A methionine, long, flexible and oily, stands out from a helix at the site considered here. The target is a bacterial FAS1 domain-containing protein, possibly just one domain of it, and the binder is a helical miniprotein of 63 residues. Every structure and outcome below is a computed prediction, plausible but untested by experiment.

Target sequence: MSLLTSTSAYSGGHMGDKDHTMPSKDVVETAISAGNFETLAAALSAAGLVETLKSEGPFTVFAPTDEAFAMLPAGTVEMLLMPANKQKLIDILTYHVVAGDVKAADVIKLSSAETLNGQTVSIKILDGKVFINNATVTATDIESTNGIIHVIDTVLIPE

Starting binder sequence: MTKTEKKILKAFEKMSAKQFRIFLRIMGYQNEELRKIRKIAKGKNDEAYYKIFLKEMKKILAQ

Predicted starting complex, target first:
């Protein structure tokens, strides 16, 4: 039984079947391996948050793409990455993280969520799209060993 | 100044007033240096405020 179950990953029915693979990477490694979160990864490292996000969790991460970071005014990311701005970088990055395992089905039931920053994000559904503050969720439920990633198109800025 | 700091200053010098306001919101007005600059620029138009900001940032980045 288990041997045949293991081999069921071979060709049959694999279209649209993204859940047959158990995650083997934590939320940080998952973001790095996806390839379009290089700025987020560099920011997490500069903020000293990599070990925190590799811990047991669970964490839900609203992950901005490299394109989302590129929409910030030129020089902003470089400034945030300077050691003198480390606390501000921590405040911004922890605003992207919610403690717990919050799947897309759970996100759409919420009107707000408290982040690790201590501030809340708003959650709105409009025309079938999910918004976190002013950011659109473009992909959901990317699973990892210690959390879930939801991809967003805009960097979340705390107050 | 390092090469990175020169690149940052160059980007700030090309920043529009709209981009500058977005940058300030990102960095937060609670930042002590930005609060000092805002107090110096109080009552002045956005162009004057931006020039004061550039002057103060050059000092900070030159340290």
């Amino acid at each position: 039984m288990s041997l045949l179950t293991s081999t069921s990953a071979y060709s049959g029915g694999h279209m649209g079947d993204k859940d047959h693979t158990m995650p083997s990477k934590d939320v940080v490694e998952t973001a790095i391996s996806a390839g379009n979160f290089e700025t987020l990864a560099a920011a997490l490292s500069a903020a000293g948050l990599v070990e925190t996000l590799k811990s047991e969790g669970p964490f839900t991460v609203f992950a901005p793409t490299d394109e989302a970071f590129a929409m910030l005014p030129a020089g902003t990311v470089e400034m945030l990455l300077m050691p003198a701005n480390k606390q501000k970088l921590i405040d911004i990055l922890t605003y992207h993280v919610v403690a717990g395992d919050v799947k897309a089905a759970d996100v759409i039931k919420l009107s707000s969520a408290e982040t690790l920053n201590g501030q809340t994000v708003s959650i709105k559904i409009l025309d079938g799209k999910v918004f976190i503050n002013n950011a659109t969720v473009t992909a959901t439920d990317i699973e990892s060993t210690n959390g879930i990633i939801h991809v967003i198109d805009t960097v979340l800025i705390p107050e | 100044m390092t090469k990175t700091e020169k690149k940052i200053l160059k980007a700030f010098e090309k920043m529009s007033a709209k981009q500058f306001r977005i940058f300030l919101r990102i960095m937060g007005y609670q930042n002590e240096e930005l609060r000092k600059i805002r107090k110096i620029a109080k009552g002045k138009n956005d162009e004057a405020y931006y020039k004061i900001f550039l002057k103060e940032m050059k000092k900070i980045l030159a340290q």

Each variant makes one change to the best design so far, which at first is the starting binder. That binder cannot be placed on the target with confidence, so its contacts are unknown.

## Variant I26Y

Binder Ile26, in helix 2 and with no known target partner, becomes tyrosine. Is I26Y an upgrade?

Prediction: No, a downgrade, and Ile26 stays. The variant has no reliable placement either, so contacts cannot explain the result. A large ring with a polar tip may suit this position less well than a compact hydrocarbon.

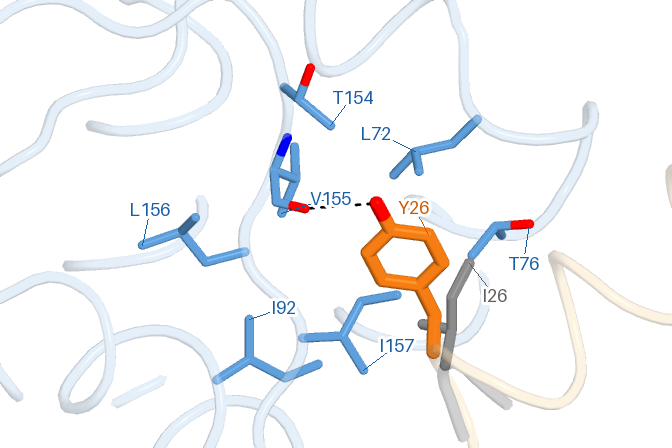
I26Y, with the old side chain in gray, the new one in orange, and target residues including Leu72, Thr76, Ile92 and Ile157 in blue. Dashes in these pictures mark polar contacts in a single prediction; only those that persist from model to model count as bonds in the text.

## Variant F23S

Serine replaces binder Phe23, another helix 2 residue whose contacts are undetermined. How does F23S stack up against the best design so far on binding?

Prediction: Behind it, so the change is dropped. The binder's position remains uncertain. Serine removes a broad nonpolar surface and is a poor helix former, and either could matter.

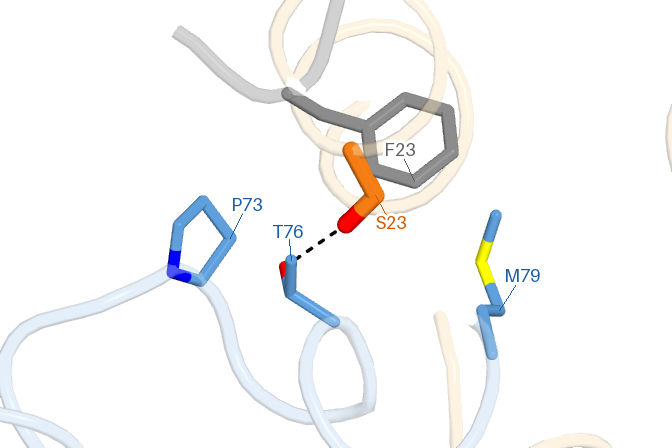
F23S beside target Pro73, Thr76 and Met79.

## Variant A11V

In binder helix 1, Ala11 has no established contact and becomes valine. Does A11V make this binder stickier to the target?

Prediction: No, it is expected to be less sticky, and alanine is kept. No dependable complex emerges. Valine branches close to the backbone, which may strain the helix or crowd its neighbors.

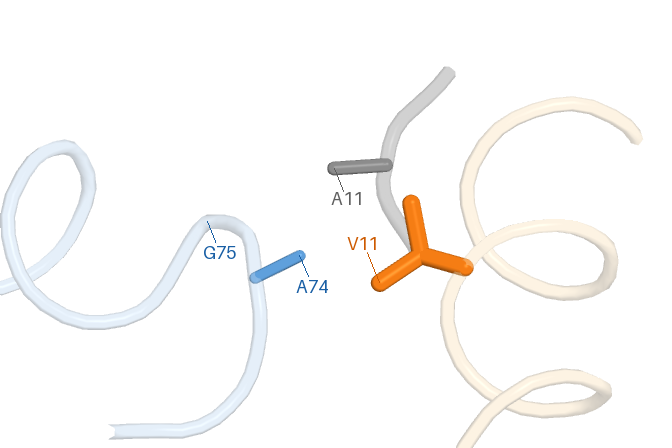
A11V beside target Ala74 and Gly75.

## Variant I26W

Binder Ile26, its partners still unknown, becomes tryptophan, the largest side chain. Is I26W an upgrade?

Prediction: No, a downgrade, and it is set aside. Again there are no trustworthy contacts to read. Taken with tyrosine, the result suggests that aromatic bulk is unwelcome at this spot on helix 2.

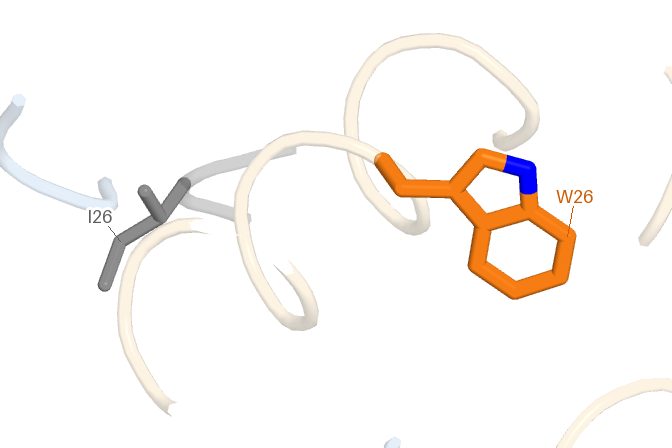
I26W, with the old binder laid onto the new pose and no target residue near enough to draw.

## Variant F12T

Threonine takes the place of binder Phe12, a helix 1 residue with no assignable target contact. How does F12T compare with the best design so far on binding?

Prediction: It falls behind, and Phe12 remains. With the docking unresolved, one can only infer that a small, polar, branched residue is a poor substitute for the ring.

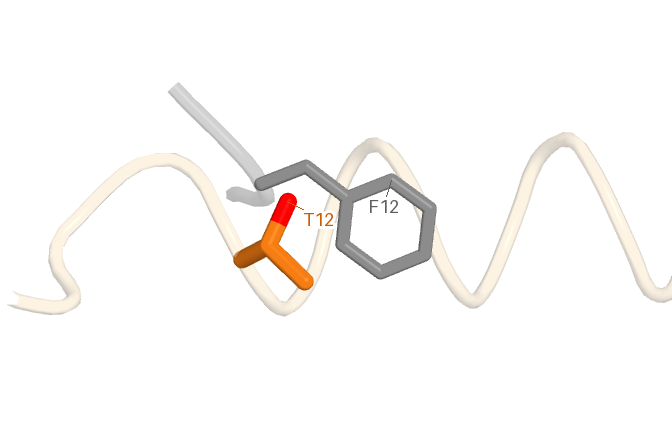
F12T, with the old binder overlaid on the new pose and no target residue within drawing range.

## Variant I26D

Aspartate puts a negative charge in place of binder Ile26, whose surroundings on the target are unsettled. Does I26D make the binder stickier?

Prediction: No, less sticky in the model, and it is discarded. The placement stays doubtful. Since two aromatics and an acid all trail isoleucine, the position seems to prefer a medium-sized nonpolar side chain.

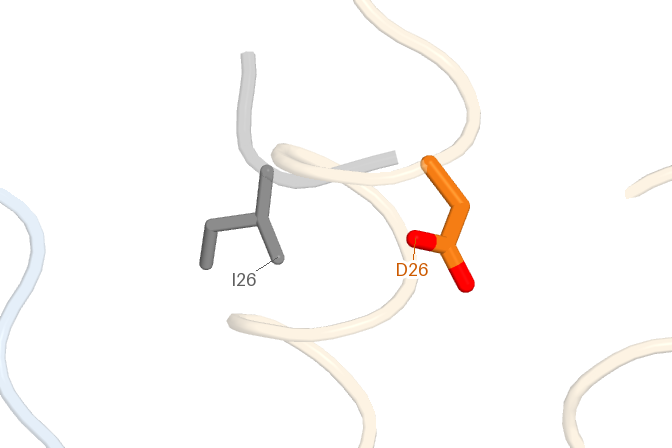
I26D, with the old binder superimposed on the new pose and no target residue close enough to show.

## Variant Q19M

Binder Gln19, in helix 2 and without a known contact, becomes methionine, similar in length but nonpolar. Is Q19M an upgrade?

Prediction: No, more of a sidegrade, so glutamine stays. The complex is still too uncertain to interpret, though the tie hints that the amide is not decisive in this design.

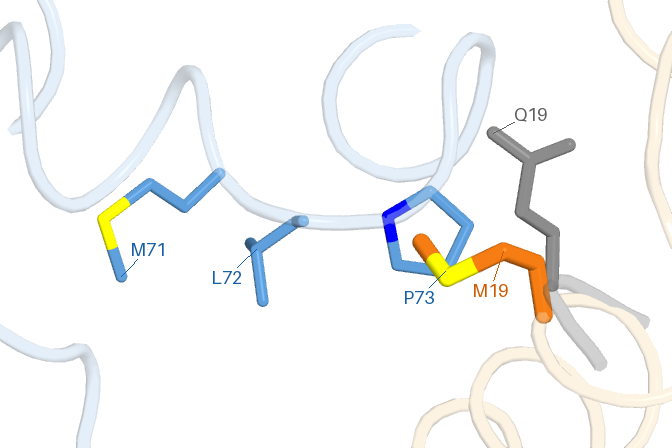
Q19M near target Met71, Leu72 and Pro73.

## Variant M15D

Binder Met15 lies in the loop between helices 1 and 2, with no identified target partner, and becomes aspartate. How does M15D stack up against the best design so far on binding?

Prediction: Behind it, and the change is not kept. No clear binding arrangement appears. A short, charged side chain may lack the nonpolar surface this loop position needs.

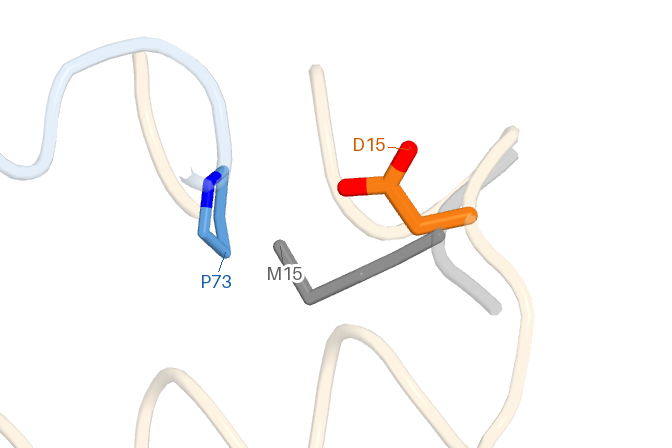
M15D and target Pro73, with the old binder laid onto the new pose.

## Variant I8N

Asparagine replaces binder Ile8 in helix 1, where contacts are likewise undefined. Does I8N make the binder stickier?

Prediction: No, it is computed to be less sticky, and Ile8 stays. The model offers no firm contacts, but trading a hydrocarbon for a polar amide could weaken packing or the helix itself.

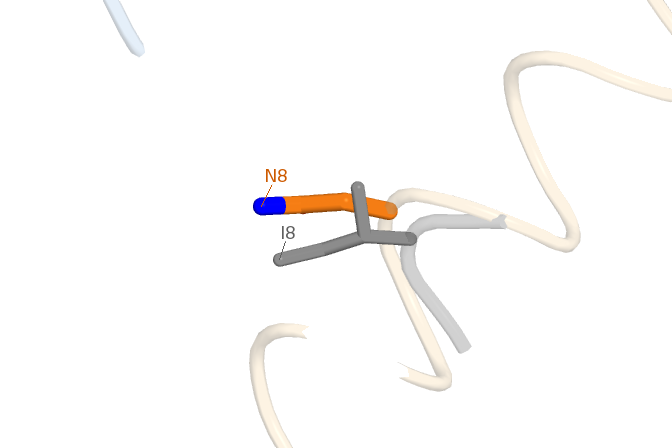
I8N, with the old binder overlaid on the new pose and no target residue near enough to draw.

## Variant F23K

Binder Phe23, still without an assigned partner, becomes positively charged lysine. Is F23K an upgrade?

Prediction: No, a downgrade, leaving the starting binder in the lead. The variant's placement is unreliable too. Lysine suits helices well, so its shared setback with serine points toward the missing phenyl ring as the cause.

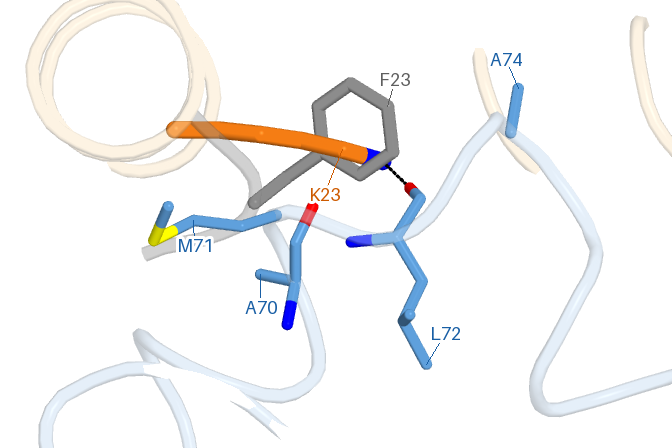
F23K with target Ala70, Met71, Leu72 and Ala74, the old binder superimposed on the new pose.

## Variant M15W

Tryptophan replaces binder Met15, the loop residue whose contacts are unknown. How does M15W stack up against the best design so far on binding?

Prediction: Far ahead of it, and M15W is carried forward. The binder now takes a well-defined position, with Trp15 resting against target Pro73 and hydrogen bonding to the backbone of target Ala74. Aromatic faces pair well with proline rings, and tryptophan also has an NH to donate. That combination probably anchors the loop as neither methionine nor aspartate can.

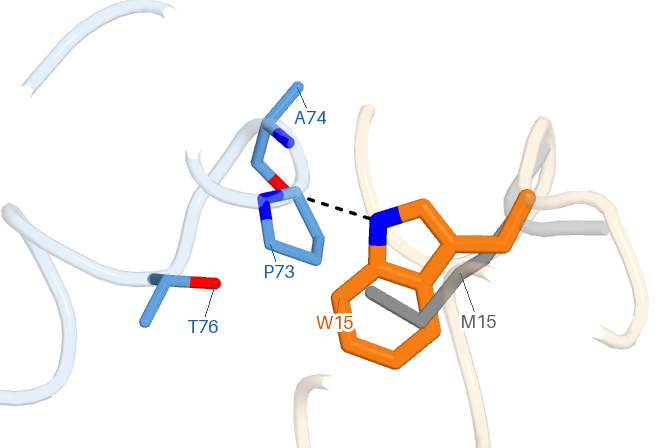
M15W beside target Pro73, Ala74 and Thr76.

## Variant F12L

Binder Phe12, which now lies against target Gly75 and Met79, becomes leucine. Does F12L make the binder stickier?

Prediction: No, far less sticky in the model, so Phe12 is retained. Leucine keeps the contact with Met79 but loses Gly75. Elsewhere, binder Ile8 meets target Met82 and binder Ile26 meets target Leu80, while binder Phe23 leaves target Thr76. A flat ring may cover the backbone exposed at glycine better than leucine or threonine, and the interface seems to shift without it.

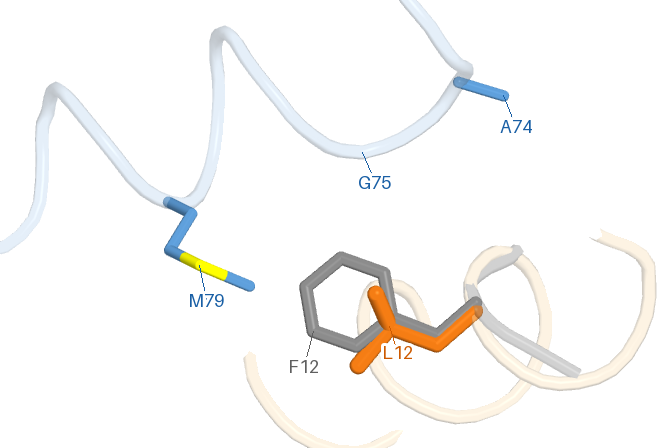
F12L beside target Ala74, Gly75 and Met79.

## Variant I22M

Binder Ile22, in helix 2, sits against target Pro73 and becomes methionine. Is I22M an upgrade?

Prediction: Yes, an upgrade, and it joins M15W. Met22 touches the same proline, so no new partner explains the gain. Its flexible, unbranched chain may fit the ring more closely or sit more comfortably in the helix.

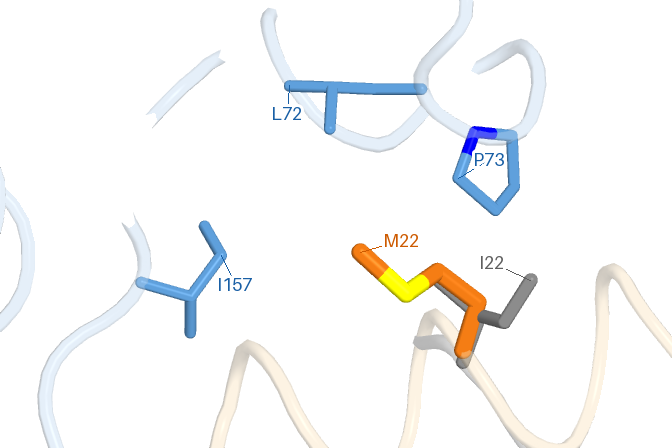
I22M near target Leu72, Pro73 and Ile157.

## Variant M57H

Histidine replaces binder Met57, which reaches from helix 4 to nestle against target Met79. How does M57H compare with the best design so far on binding?

Prediction: It comes in behind, and Met57 stays. His57 only grazes Met79, and binder Phe12 loses its contact with target Gly75. A stiffer, more polar side chain probably molds less well to the target's methionine.

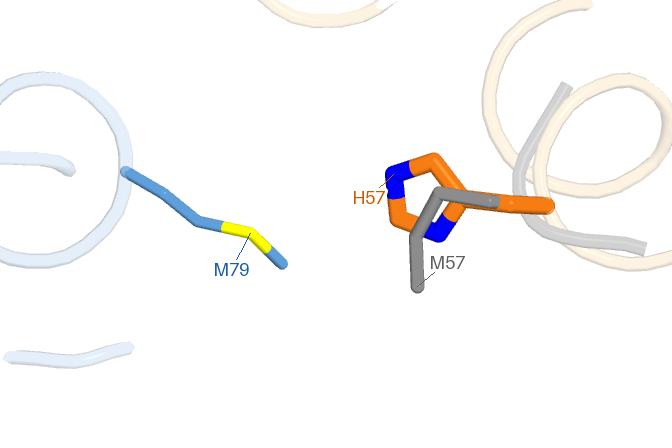
M57H beside target Met79.

## Variant E5L

Binder Glu5, in helix 1, just brushes target Met82 and becomes leucine. Does E5L make the binder stickier?

Prediction: No, it is expected to be far less sticky, and glutamate is kept. The binder can no longer be placed reliably, which so light a contact does not explain. Perhaps the charge supports the helix or keeps this face turned toward water.

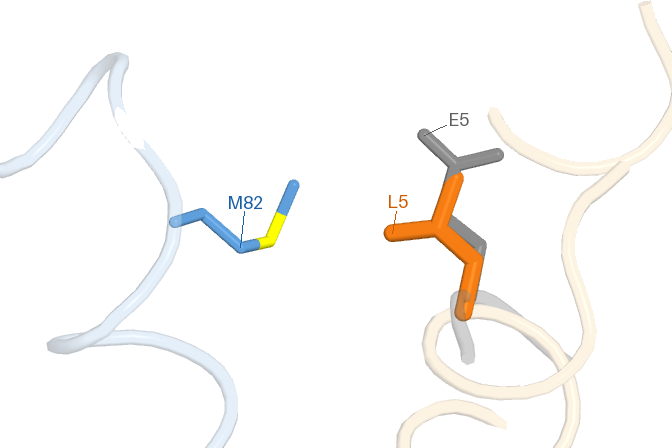
E5L beside target Met82.

## Variant F23W

Binder Phe23, now pressed against target Thr76 and Met79, becomes tryptophan. Is F23W an upgrade?

Prediction: No, a large downgrade, and Phe23 stays. The well-defined docking is lost, possibly because the double ring is too big for the space. Together with serine and lysine, this suggests a need for both the size and the nonpolar character of phenylalanine.

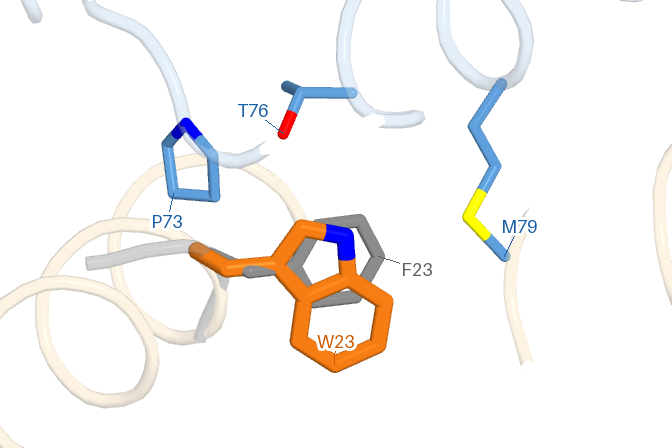
F23W near target Pro73, Thr76 and Met79.

## Variant A17L

Binder Ala17, in helix 2, makes no consistent contact with the target and becomes leucine. How does A17L stack up against the best design so far on binding?

Prediction: Ahead of it, and the change is kept. Leu17 has no lasting target contact either. However, binder Gln30 now leans on target Lys88 and hydrogen bonds to its backbone and to target Asp91. The benefit looks indirect, perhaps arising from a small adjustment in how helix 2 sits.

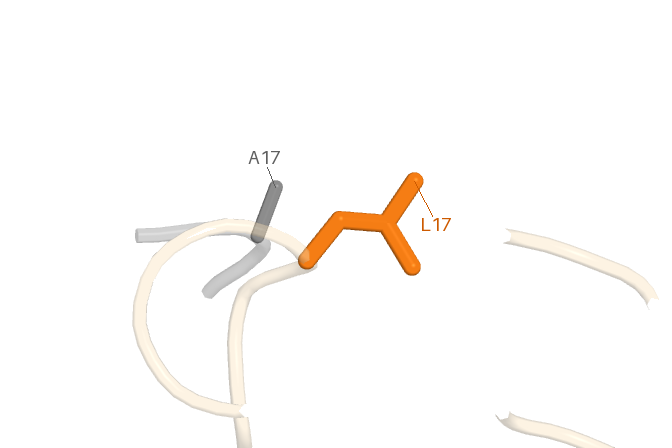
A17L, with no target residue close enough to draw.

## The resulting design

The best design overall carries M15W, I22M and A17L. It is predicted to bind far better than the starting binder, and its interface is modelled with confidence.

Final binder sequence: MTKTEKKILKAFEKWSLKQFRMFLRIMGYQNEELRKIRKIAKGKNDEAYYKIFLKEMKKILAQ

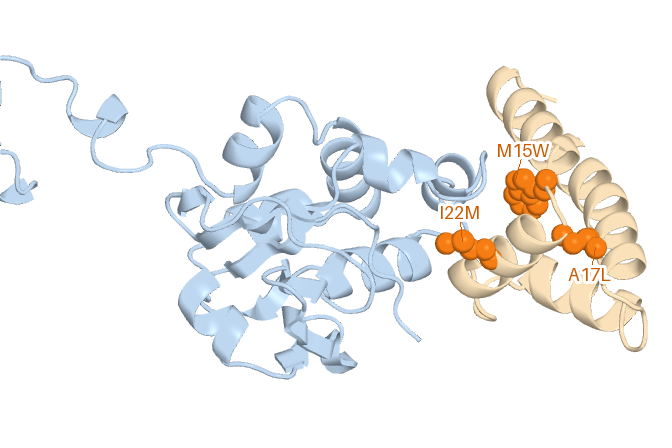
The whole final complex, with the target in pale blue, the binder in pale orange and the side chains that differ from the start as orange spheres.

## What does this target want from a binder?

The predictions favor close, mostly nonpolar packing around target Pro73 and Met79. At Pro73, they favor tryptophan at binder position 15, which also bonds to the backbone of target Ala74, and methionine at 22, with Gln19 alongside. At Met79, they favor phenylalanine at binder positions 12 and 23 and a pliable methionine at 57. Those rings also cover target Gly75 and Thr76, respectively.

Around this core, the favored binder residues are a small Ala11 against target Ala74, Ile8 against target Glu78, and Ile26 against target Thr76 and Ile157. These preferences are less certain, since the alternatives come from designs with no reliable placement. Leucine at binder position 17 appears to help indirectly.

Other modelled contacts are untested by any change. Binder Arg25 forms a salt bridge with target Glu159, binder Gln30 bonds to target Lys88 and Asp91, and binder Asn31 bonds to target Asn85. Binder Met27 lies against target Leu80 and Asn85, and binder Leu61 against target Met82.

The predictions argue against polar or charged replacements at the binder's nonpolar contacts, large aromatics at 26, valine at 11 and leucine in place of Glu5. Even conservative swaps, such as leucine at 12 or tryptophan at 23, carry a large predicted cost, so shape appears to matter as much as oiliness.